Side-chain changes in a minibinder for a Cytophagales sensor of an ECF-type sigma factor

Target sequence: MNLRLLKKFGIFPVLLLLLSLSTASAQRRSEEEMKKIQDAKVAIITNRLNLTSEQSTGFWPIYNEYSQKRREIHRAQRRIINEKKAEGKADEQVLNNLKEVQELKQKELDLEKEYQNRFLKVITAGQVIELYKAEKTFNDMLLQRLKQ

Starting binder, 78 residues: MSDSFESFSESFSSLQEVEKLFLQLVESYDPDGDERIEELLNSEKGLKLMRELAENGSPKVQPLAREYLEEYEEELEE

This is the structural model for those sequences.
Amino acid sequence: MNLRLLKKFGIFPVLLLLLSLSTASAQRRSEEEMKKIQDAKVAIITNRLNLTSEQSTGFWPIYNEYSQKRREIHRAQRRIINEKKAEGKADEQVLNNLKEVQELKQKELDLEKEYQNRFLKVITAGQVIELYKAEKTFNDMLLQRLKQ
Amino acid sequence: MSDSFESFSESFSSLQEVEKLFLQLVESYDPDGDERIEELLNSEKGLKLMRELAENGSPKVQPLAREYLEEYEEELEE
């Protein structure tokens, strides 16, 4: 930053710049924490599955797509549960919401079956089992971090 | 007049980080997910975090946190 330029416009632009840097630093720190969490997940999965370079190239695009679709289903399930409480309404509507959650659970199972077949074209069945174990390990680590 | 304001701002920033971790945990696929939330609520820090999310979390998180707290408190009364 050129000090002569800052003096030309007075002290308020310097203060605004300092405030912007502080805000950007806090947001960047939050993004760095999320990246560390994602990097930990990648490391756990890669190490537990013992992925080769060829397997990694084929596996990660499939896994990332699967994870995104799975998150969308889970979000839909939670939205239905939250809506039933917001209205405090009749048993018939609550029963319909429970049926919708059941249908979303069926979709999740169908998604799992579809992507298990896709995984098996790139990794072994033993590695698929290790994937499920690695995800459990990662979720246990998230829990322990929230408890500390 | 400023110390309370500064502390209040830090809590909101820290709560946003907690909220992201909480959502990551809740949105993960895991047959044991409900057990993990129960374990969180059985810890002193986890219970405080959930209460903070229920009061001051985002509109997406507040109702979810309140629901978990209501179920937890019902089980204690049994």

The site on the target, a sensor of an ECF-type sigma factor, was largely helical. Binder L21, L25 and L40 lay on a nonpolar patch formed by target I37, L142, L143 and L146, bordered by the charged D140, R145 and K147. The end of binder helix 2 met target H74 and R78. All structures and outcomes here were predicted computationally, and none was tested by experiment.

1. The first design combined F8->V and S9->M in helix 1 with F12->P and D30->P in loops. Only D30 had a consistent contact, a hydrogen bond to target N139. The result was a better predicted binder, and all four changes were kept. P30 rested on target H74 and binder L25 reached target L143, while the other new residues made no lasting contact. Proline may have stiffened a loop usefully, but no single change could be credited.

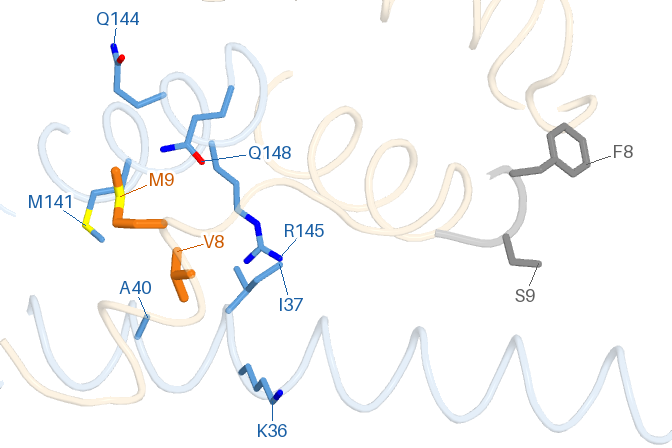
F8->V and S9->M near target I37, A40 and M141, with the old binder overlaid on the new pose, old side chains gray, new ones orange and target residues blue. The close-ups each come from a single predicted structure, whose polar contacts are dashed; only those that persist from model to model count as bonds in the text.

2. Next came F5->Y, R36->K and E39->R. F5 had no regular partner; in helix 3, R36 formed a salt bridge with target D140, and E39 lay against target L143 while pairing with K147. This was a far poorer predicted binder and was discarded. It could not be placed reliably on the target. Reversing the charge facing K147 was a plausible cause, though not an isolated one.

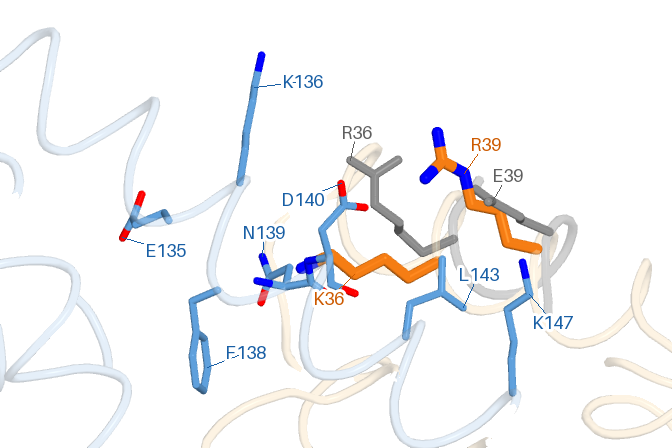
R36->K and E39->R, overlaid on the earlier pose beside target D140, L143 and K147.

3. V26->E replaced a helix 2 valine that leaned on target R78 and hydrogen-bonded to it through the backbone. The change was expected to hurt and was dropped. Glutamate only grazed R78 despite its complementary charge, and binder P31 lost target Q77 and I81. Close packing apparently mattered more here than charge.

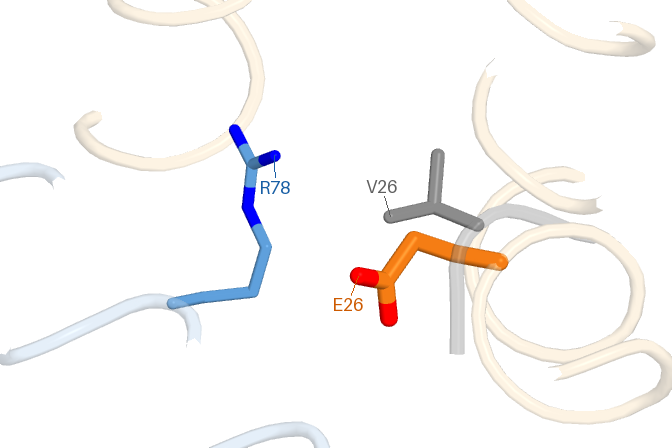
V26->E beside target R78.

4. E39->F put an aromatic ring where glutamate had touched target L143 and paired with K147. Predicted binding was much poorer, so E39 stayed. No dependable binding arrangement emerged. Phenylalanine cannot form a salt bridge, which suggested that extra nonpolar surface was no substitute for the charge pair.

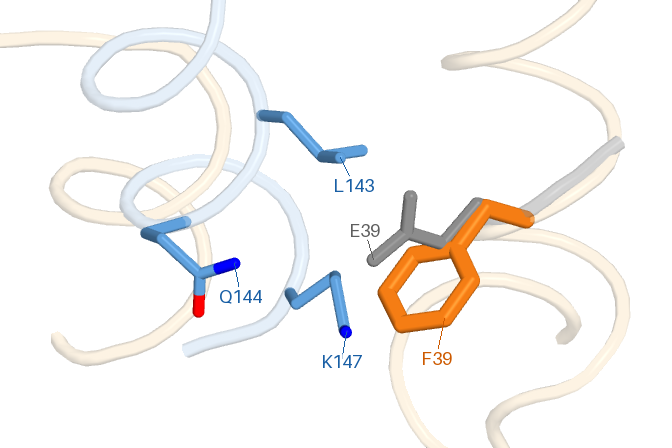
E39->F, overlaid on the earlier pose near target L143 and K147.

5. Y68->E exchanged a helix 5 tyrosine that hydrogen-bonded to target R78. The design was expected to bind about as well as the best design so far, which remained unchanged. E68 found no lasting partner, so the tyrosine's bond seemed dispensable.

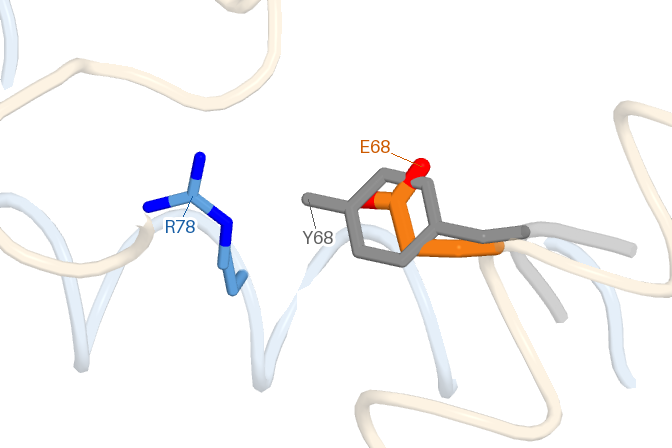
Y68->E with target R78.

6. Y29->S shortened a loop residue whose side chain touched and hydrogen-bonded to target N139, and whose backbone bonded to target H74 and R78. The change was expected to help and was carried forward. S29 kept the backbone bond to R78, and binder V8 gained contact with target M141. Removing the ring may have let the binder settle more comfortably.

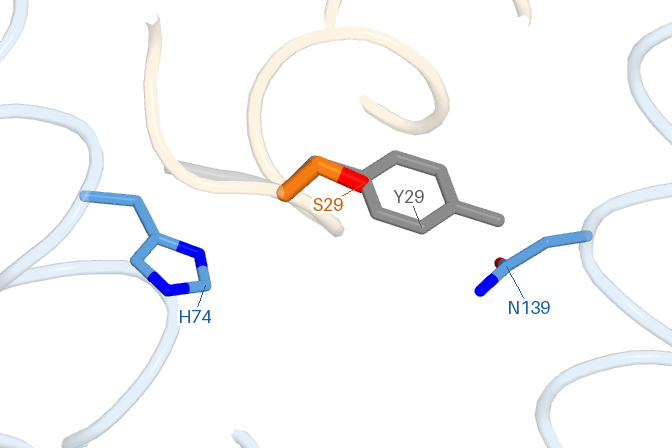
Y29->S with target H74 and N139.

7. E17->L and E27->D both altered helix 2. E17 had paired with target R145 but also pressed against the like-charged target E33; E27 contacted target R71, H74 and R75. The pair gave a better predicted binder, now the best design so far. L17 lay against target E33 and M34, while D27 preserved its predecessor's contacts, including the R75 salt bridge, and added packing against R75. Relief of repulsion, a snugger acid, or both could explain the gain.

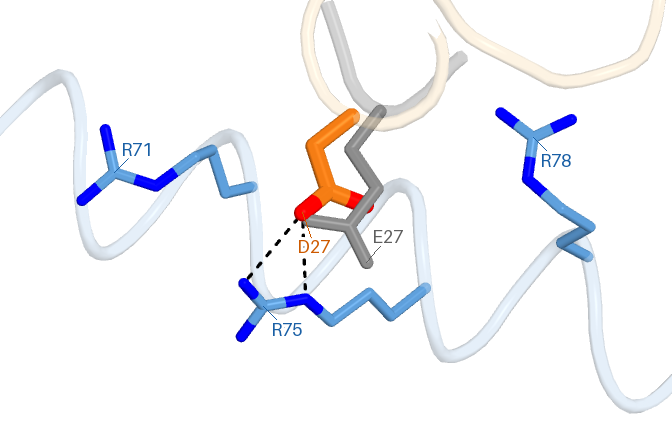
E27->D among target R71, R75 and R78.

8. K60->R changed a loop lysine that had no persistent target contact. Predicted binding was essentially unchanged, and K60 was retained. Arginine likewise engaged nothing, probably explaining the lack of effect.

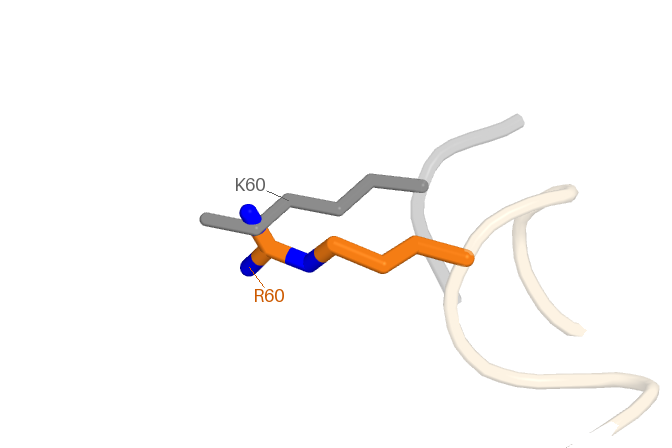
K60->R, with no target residue near enough to show.

9. V26->W enlarged the valine that sat against target R78. This change was expected to hurt badly and was rejected. Tryptophan touched target R75 and R78 and kept the backbone bond, but binder D27 lost its packing on R75, as did binder L21 on target M34 and binder P31 on target Q77. The bulky ring likely disturbed the surrounding fit.

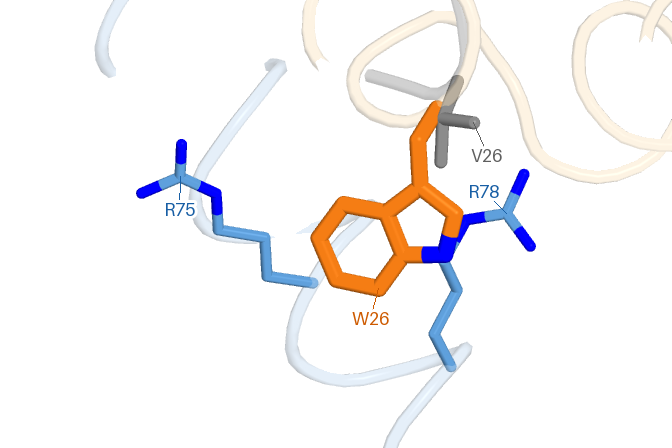
V26->W beside target R75 and R78.

10. P12->A and Q16->P came together. P12 had brushed target R145, and Q16 had rested on target Q27. The design was a poorer predicted binder and was set aside. A12 made no regular contact, P16 only skimmed target Q27 and S30, and binder S13 lost its hydrogen bond to R145. Proline may have strained helix 2, or alanine loosened the preceding loop.

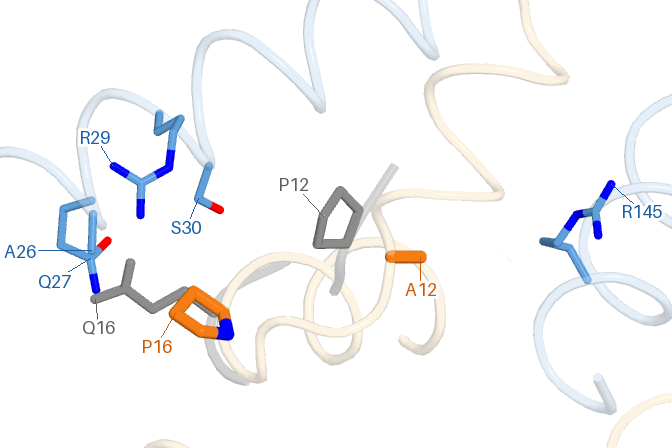
Q16->P and P12->A with target Q27, S30 and R145.

11. L25->V trimmed a helix 2 leucine nestled against target N139, L143 and L146. It was expected to hurt, so leucine stayed. Valine touched only target L142, probably because it was too short to span the nonpolar patch.

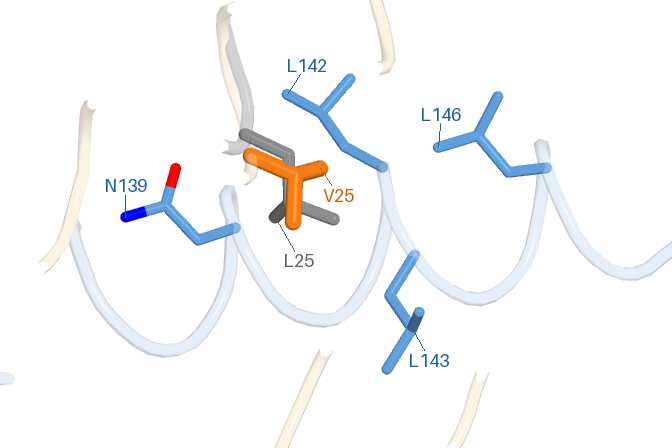
L25->V facing target N139, L142, L143 and L146.

12. This design combined R36->H, L49->R and E67->K. R36 had paired with target D140 and touched N139 and L143, but lay near the positive target K136; L49 touched target L146, and E67 target N82. It was a better predicted binder, and all three changes were adopted. H36 hydrogen-bonded to D140, K67 still met N82, and R49, in helix 4, bonded to the backbone of target R145, L146 and Q148. Capping that helix end and easing repulsion from K136 were both plausible contributions, but were not separated.

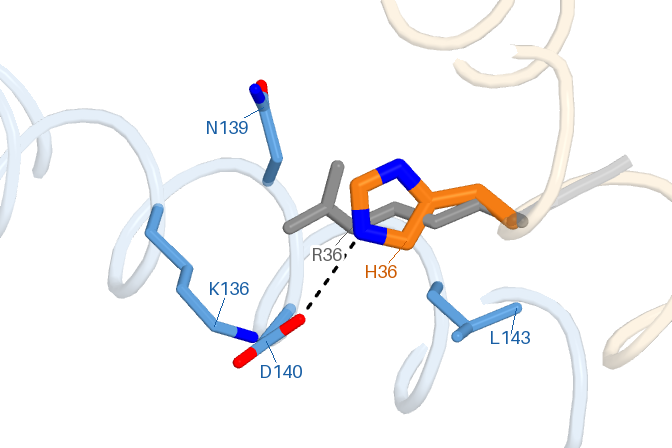
R36->H near target K136, N139, D140 and L143.

13. V26->D and E39->V replaced the valine on target R78 and the glutamate at target L143 and K147. Together they were expected to hurt greatly, and neither was kept. The binder's placement became uncertain. Either change could have been responsible, since earlier replacements at each position had also weakened predicted binding.

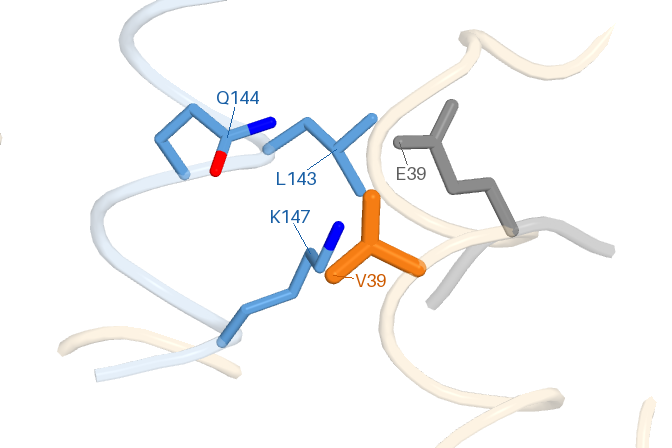
E39->V, overlaid on the earlier pose by target L143 and K147.

14. K45->N was paired with E71->D. K45, in helix 4, lay along target K147 and Q148, whereas E71 had no regular partner. The expected effect was neutral, leaving the best design so far in place. N45 kept only Q148 and D71 remained unengaged, suggesting that the lost packing mattered little.

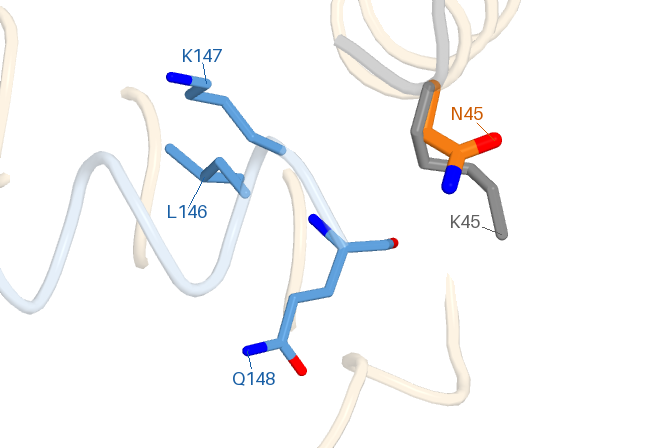
K45->N near target K147 and Q148.

15. E10->N and K20->A accompanied K45->N. The E10 backbone had bonded to target R145, K20 had bonded to target S30 and touched M34, and K45 had met target K147 and Q148. Predicted binding stayed about level, and the changes were not adopted. N10 lost its contact, A20 touched target E33 and M34, and N45 bonded to the backbone of K147 and Q148. Gains and losses may have cancelled.

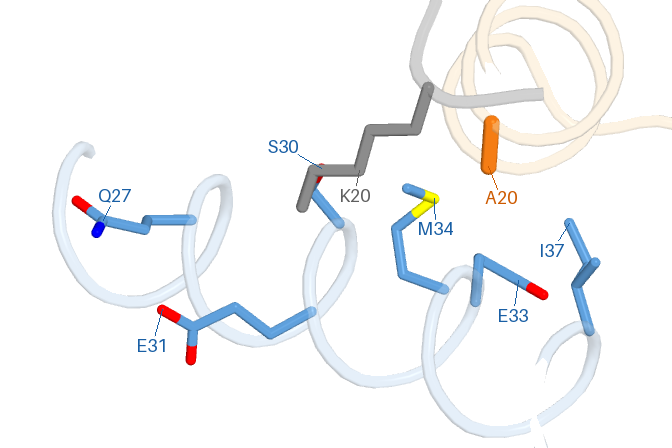
K20->A facing target S30, E33 and M34.

16. Q16->R lengthened a residue in glancing contact with target A26, Q27 and S30. The design was a comparable predicted binder, so Q16 remained. Arginine settled against S30, but binder V8, M9 and L21 each lost some packing, perhaps offsetting any benefit.

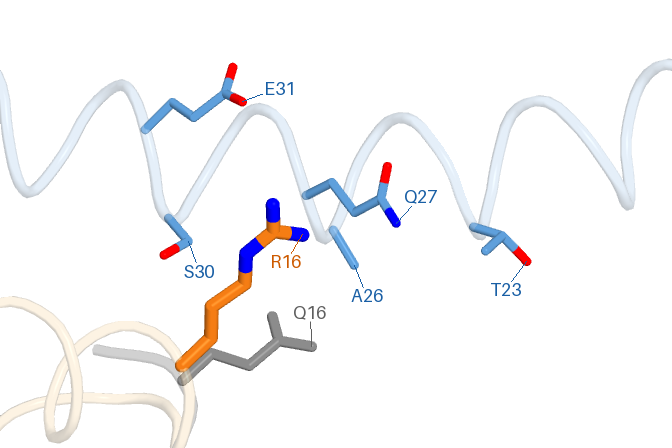
Q16->R near target A26, Q27 and S30.

The overall best was design 12, which also carried the changes from designs 1, 6 and 7. It was a far better predicted binder than the start, with a confidently modelled interface.

Final sequence: MSDSFESVMESPSSLQLVEKLFLQLVDSSPPDGDEHIEELLNSEKGLKRMRELAENGSPKVQPLARKYLEEYEEELEE

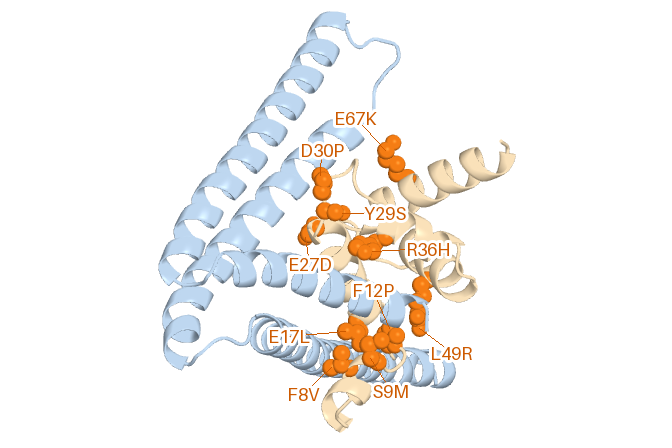
The whole final complex, with the target pale blue, the binder pale orange and side chains that differ from the start as orange spheres.

The predictions favored a nonpolar center, with binder L21, L25 and L40 covering target L142, L143 and L146. Only position 25 was varied there, and leucine outperformed valine. At the edges, they favored a compact valine at binder position 26 against target R78, and glutamate at 39 opposite target K147. Serine was preferred to tyrosine at binder position 29, where the backbone supplied the hydrogen bonds. Support for binder L17, D27, P30, H36 and R49 came only from combined changes, but pointed toward avoiding like-charge neighbors and bonding to the target's terminal backbone. Binder positions 60 and 68 were indifferent to the changes tried. The predictions argued against acidic or bulky residues at 26, losing the acid at 39 and, less certainly, proline at 16.